The target was a MoaD/ThiS family protein from a Thorarchaeota archaeon.

Target sequence: MSASSLGEAMSEIIRKQMIRRVIVEEAKTVAELLAELEISMDHIVLVDGKKVSSDFVLRMEDNVVVLPKIAGG

Starting minibinder sequence: SVPDEILKVVEDTGDIENVVEILFQLLKAAKHMIKEGDLEEMKDYFLIFKEIGNNDEFWDRLIRIEKKQKKKSKKLLKKIKELKKEIKKFLKQ

All structures and binding outcomes described here were computed, and none came from an experiment.

Round 1 changed the binder by A29->K and Y45->I, which were predicted to leave it a poorer binder than the starting design, the initial baseline. A29 in helix 2 had rested against target L46, and Y45 in helix 3 against target I70. The variant could not be placed reliably on the target. A long, charged lysine may have fitted badly beside leucine, but the loss of the aromatic ring could also have been responsible.

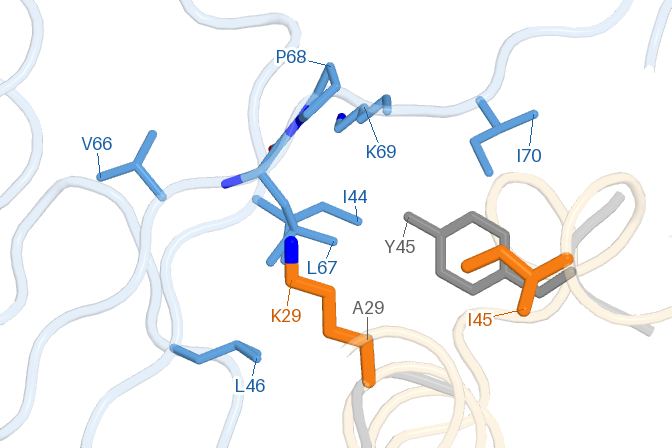
A29->K and Y45->I, overlaid on the earlier pose near target L46, L67 and I70, with old side chains gray, new ones orange and target residues blue. Here and below, any dashes link polar atoms that lie close in one sampled model; some don't hold up in repeat predictions, and the text doesn't count them.

In round 2, the variant with Y45->I and I48->K was predicted to bind less avidly than the baseline. Binder I48, in helix 3, had lain against target L6 and M10, and no dependable binding mode emerged for the variant. A charge beside these nonpolar residues was a plausible cause, although Y45->I was common to both rounds.

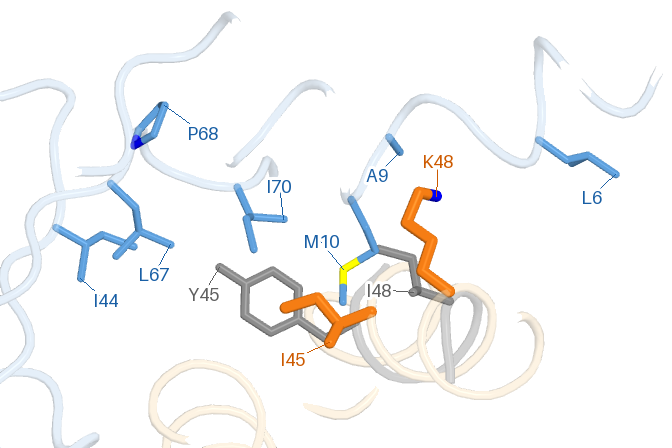
I48->K and Y45->I near target L6, M10 and I70.

With L26->V and E41->Q in round 3, the modelled interaction was preserved, and the baseline stayed. Binder L26, in helix 2, had contacted target M10 and I19, whereas the shorter valine only grazed target L67. In helix 3, glutamine replaced the salt bridge to target K51 with a hydrogen bond. Binder H32 lost a hydrogen bond, but a new contact between binder E21 and target R21 may have helped offset the losses.

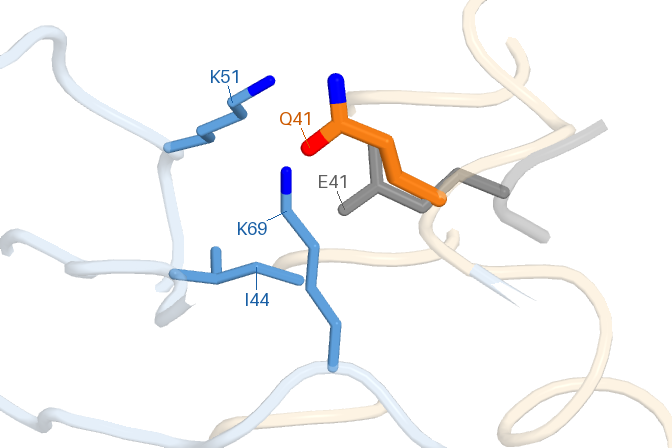
E41->Q beside target I44, K51 and K69.

The round 4 variant, V19->S with Y45->R, performed worse than the baseline in the prediction and had no reliable placement. Binder V19, in helix 2, had met target I14, and Y45 had met target I70. Both changes put more polar groups opposite isoleucines, which probably cost hydrophobic contact.

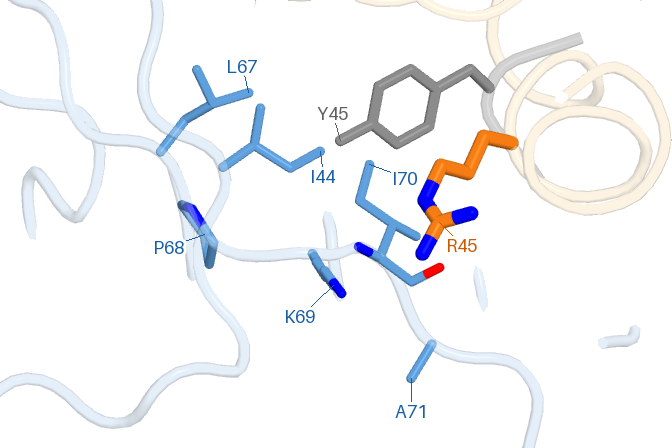
Y45->R, overlaid on the earlier pose near target L67, P68 and I70.

In round 5, V9->Y and E41->N were predicted to yield a poorer binder. V9 in helix 1 had sat among target S11, I14 and R15, where tyrosine may have been too bulky. Asparagine also removed the charge that paired with target K51, though glutamine had been tolerated there. The variant's position was too uncertain to distinguish these explanations.

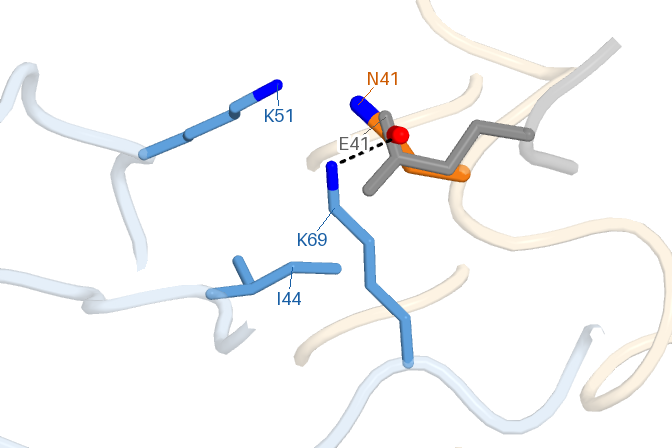
E41->N near target I44, K51 and K69.

The E5->G and I22->V variant of round 6 was expected to bind about as well as the baseline and was not kept. Binder E5, in helix 1, had touched target G7, while glycine only brushed target G7 and S11. Valine in helix 2 retained the contacts of I22 with target I14 and I19, suggesting that a slightly smaller branched side chain sufficed.

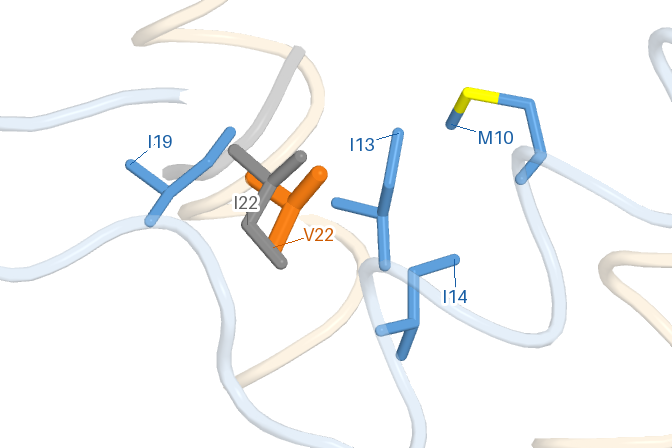
I22->V among target M10, I13, I14 and I19.

In round 7, with D44->E and E51->D in helix 3, the computed interaction was maintained, and the baseline stood. Binder D44 had contacted target L6 and I70 and hydrogen-bonded to the backbone of target G72; glutamate kept only I70. Binder position 51 lost a marginal contact with target A3. The bond to G72 therefore appeared dispensable.

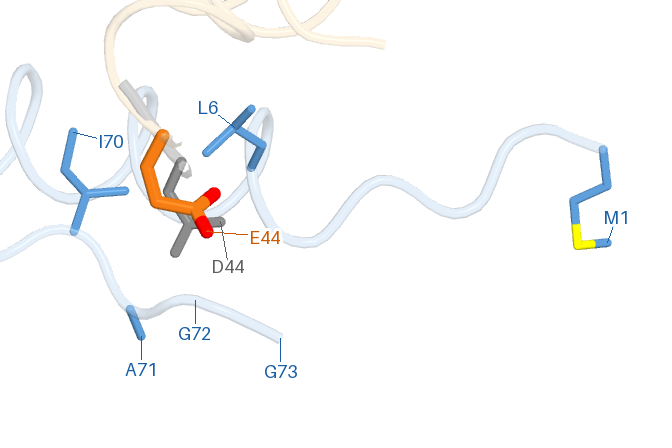
D44->E near target L6, I70 and G72.

Round 8 introduced E5->H and D12->E in helix 1, and predicted performance was on par with the baseline. Histidine reached target E8 and S11 as well as G7, and the longer acid at position 12 kept the salt bridge to target R15. Elsewhere, gains at target I13 and I14 came with losses at target I44 and K69. Neither change was retained.

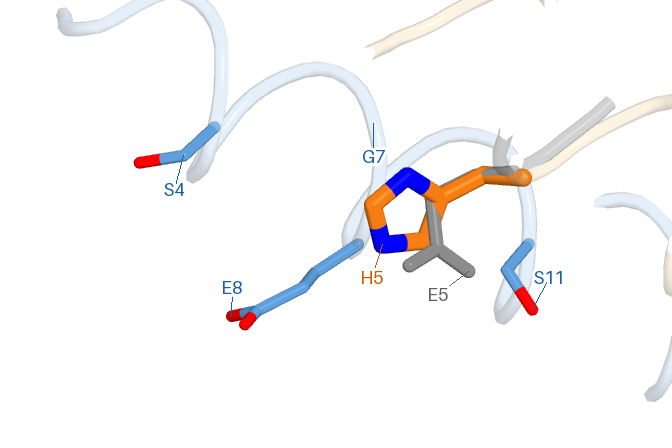
E5->H beside target G7, E8 and S11.

In round 9, K8->R in helix 1 and N18->L in helix 2 were predicted to leave binding essentially unchanged, and were set aside. Either basic residue only skimmed target R15. Leucine, like asparagine, made slight contact with target I14, and it also grazed target Q17. Both binder positions seemed peripheral in this pose.

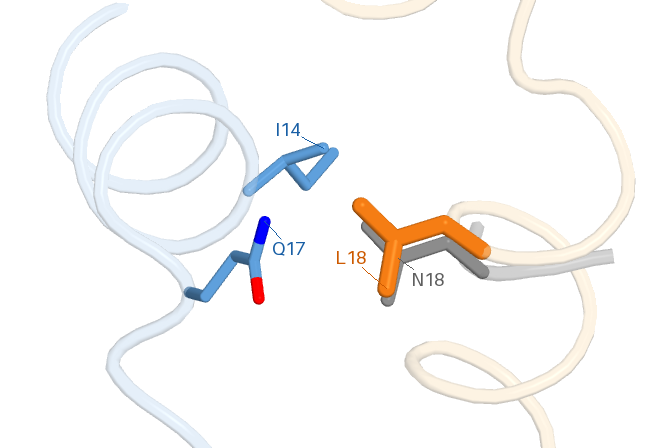
N18->L near target I14 and Q17.

The I22->F and H32->R variant of round 10 was expected to bind less avidly than the baseline. Binder I22 had fitted against target I14 and I19, while H32, further along helix 2, had contacted target K50 and K51. No trustworthy complex was obtained. The phenyl ring may have crowded the first site, or the lysines may have repelled arginine at the second.

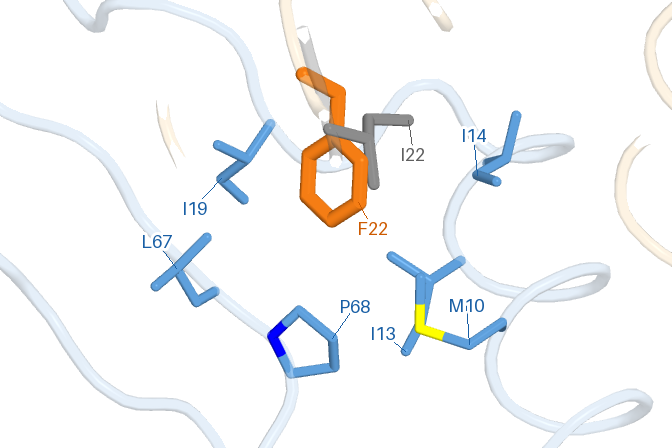
I22->F among target M10, I14, I19 and L67.

When round 11 paired I22->F with E41->R, the modelled interaction was weakened, and the binder again lacked a clear placement. Arginine put a positive charge where glutamate had paired with target K51. The repeated decline cast suspicion on phenylalanine, but each time it had come with a possible charge conflict.

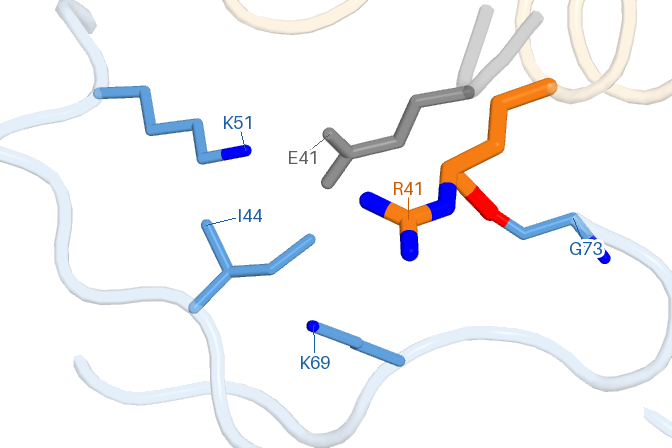
E41->R near target I44, K51 and K69.

In round 12, the variant with H32->N and D44->P was predicted to perform better than the baseline and replaced it. Asparagine kept the contact with target K50 and the hydrogen bond to the backbone of target K51, but no longer lay against K51. Proline kept target I70 while giving up target L6 and the bond to G72. Its nonpolar ring may have suited I70 better than an acid did. However, contacts were lost rather than gained, so they did not explain the improvement, and neither change could be credited alone.

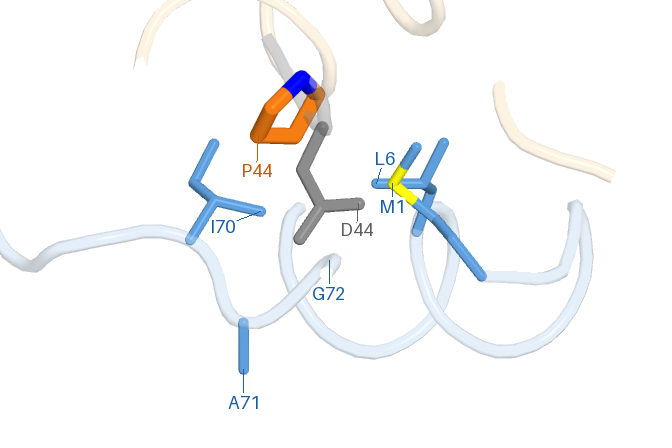
D44->P near target L6, I70 and G72.

Against this new baseline, D12->E and L23->M in round 13 were predicted to leave binding about the same, and were not adopted. Glutamate again preserved the salt bridge with target R15. Binder L23, in helix 2, had scarcely reached target M10, and methionine made no consistent contact, so little was apparently at stake.

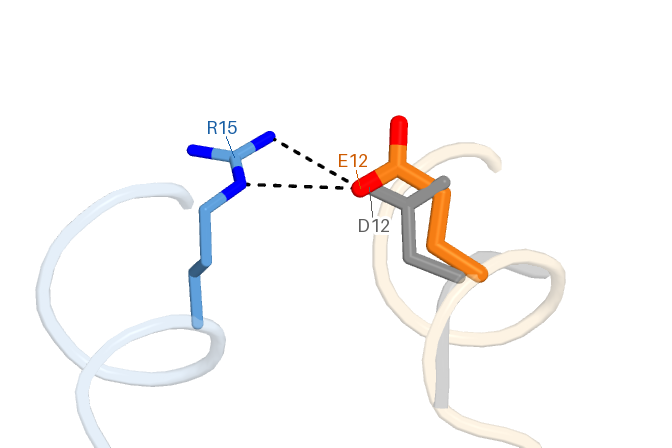
D12->E beside target R15, with the old binder overlaid on the new pose.

The L26->R and E41->D variant of round 14 was predicted to bind far less avidly than the baseline. Binder L26 had nestled against target M10 and I19, and E41 had paired with target K51. The variant's binding mode was unresolved. Since aspartate conserved the negative charge, burying arginine in a hydrophobic patch seemed the likelier cause.

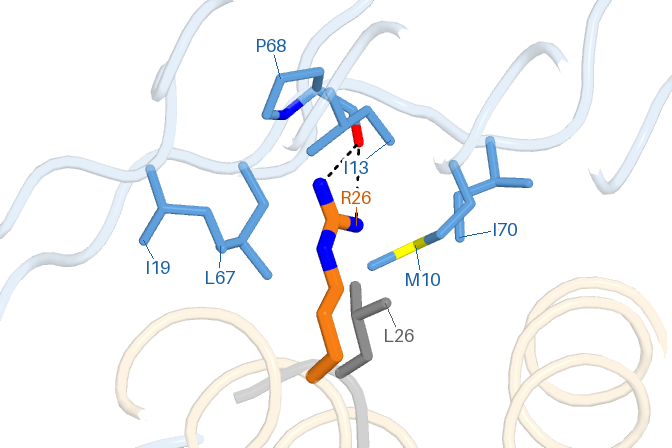
L26->R among target M10, I19 and L67.

With I22->K and L26->E in round 15, the computed interaction was greatly weakened, and no credible arrangement was found. The original side chains, a turn apart on helix 2, had together covered target M10, I14 and I19. Charged groups are costly to remove from water, and this nonpolar surface probably offered little compensation.

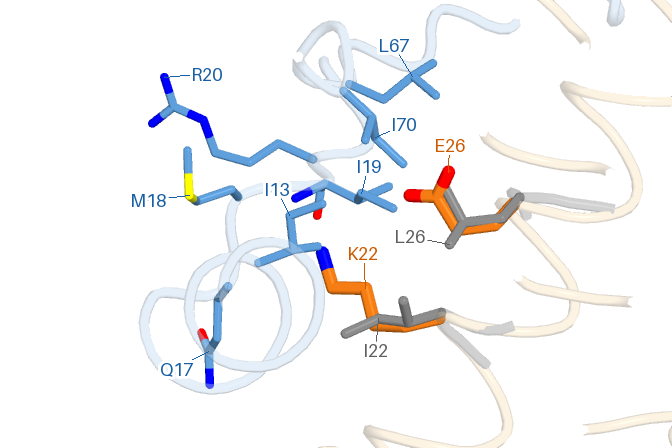
I22->K and L26->E, overlaid on the earlier pose near target I13, I19 and L67.

Round 16 combined M33->Y with E41->D, and the variant performed far better in the prediction, becoming the baseline. Binder M33, in helix 2, had only brushed target I44, whereas tyrosine lay against target K51. Aspartate kept the salt bridge to K51 and added contact with target I44. An aromatic ring can cover a lysine's hydrocarbon stem while an acid pairs with its charged tip, so the changes may have cooperated.

The pose also shifted. In helix 1, binder V2 moved from target L6 to M10 and I14, and binder E5 from target G7 to S11. The gain could not be assigned to one change, but it supported L26->R as the main liability in round 14.

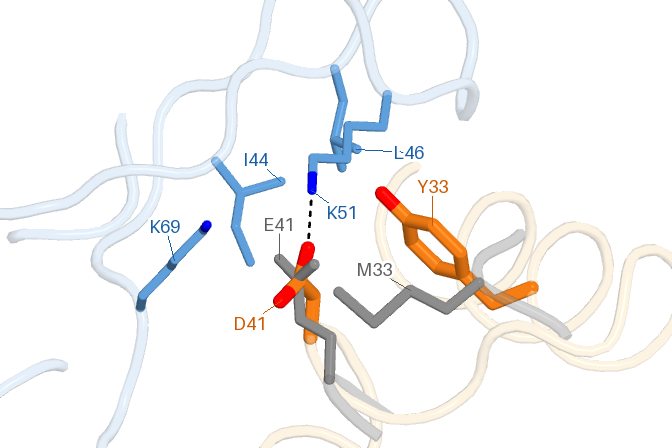
M33->Y and E41->D near target I44, L46 and K51.

In round 17, V9->A and D12->E were predicted to make a far poorer binder than this baseline. V9 had contacted target I14 and Q17, and alanine kept only I14. Binder D12 had no stable contact in the shifted pose, while glutamate formed a salt bridge with target R15. Binder V2 and E5 left target I14 and returned toward G7. The new salt bridge apparently did not make up for the lost hydrophobic contact along helix 1.

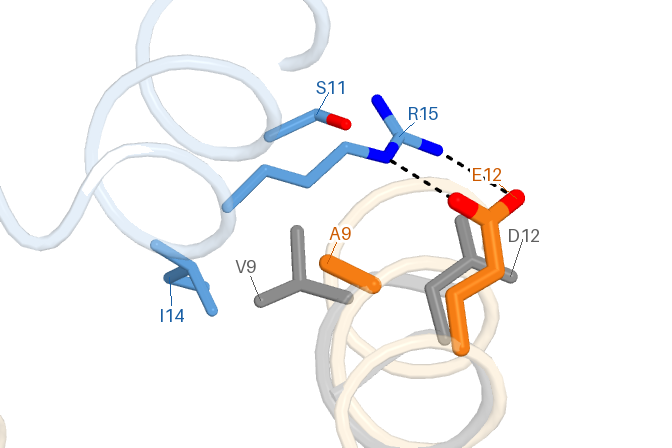
V9->A and D12->E near target S11, I14 and R15, with the old binder overlaid on the new pose.

The E5->A and V9->A variant of round 18 was expected to bind far less avidly than the baseline. Binder E5 had lain along target S11, I14 and R15, forming a salt bridge with R15; alanine met only target G7. Binder A9 contacted target I14 and R15 but not Q17. The pose shifted, with binder V2 leaving target M10 and I14 and binder N18 losing a hydrogen bond to target R21. The shared V9->A change suggested that valine helped hold helix 1 in place, although it was never tested alone.

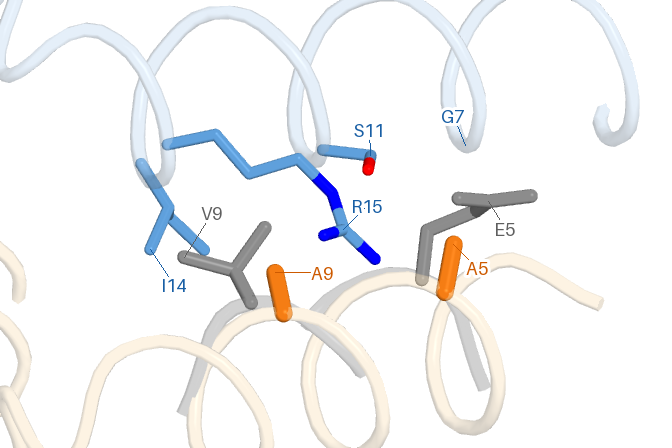
E5->A and V9->A near target G7, S11, I14 and R15, with the old binder overlaid on the new pose.

The best design was that of round 16, which carried H32->N, M33->Y, E41->D and D44->P. Its interface was modelled with confidence, and it was predicted to bind far better than the starting design.

Final sequence: SVPDEILKVVEDTGDIENVVEILFQLLKAAKNYIKEGDLEDMKPYFLIFKEIGNNDEFWDRLIRIEKKQKKKSKKLLKKIKELKKEIKKFLKQ

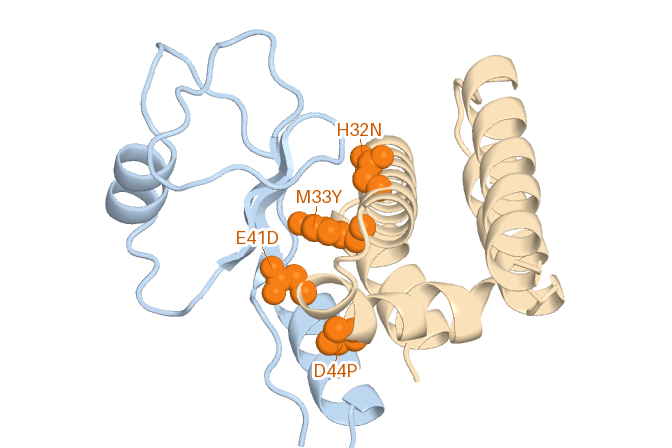
The whole final complex, with the target pale blue, the binder pale orange and the side chains that differ from the start as orange spheres.

Overall, the predictions favored nonpolar coverage of target L6, M10, I14, I19, L67 and I70. In the final binder this came from V2, I6 and V9 in helix 1, I22 in helix 2, and M42, P44, Y45, L47 and I48 in helix 3. Y45 also hydrogen-bonded to the backbone of target P68. Medium-sized aliphatic residues suited binder positions 22 and 26, with valine tolerated at each in the starting design.

Around this core, the predictions favored an acid at binder position 41 together with tyrosine at 33, both facing target K51. The preferred design also had an acid at position 5 opposite target R15, and amides at 25 and 32 that hydrogen-bonded to the backbone of target G49. The predictions disfavored variants with a charge at binder positions 22, 26, 29 or 48, arginine opposite the target's lysines, aromatic bulk at 9 or 22, alanine at 9, or any of the tested replacements for Y45. Because all changes came in pairs, each single-position preference remained an inference.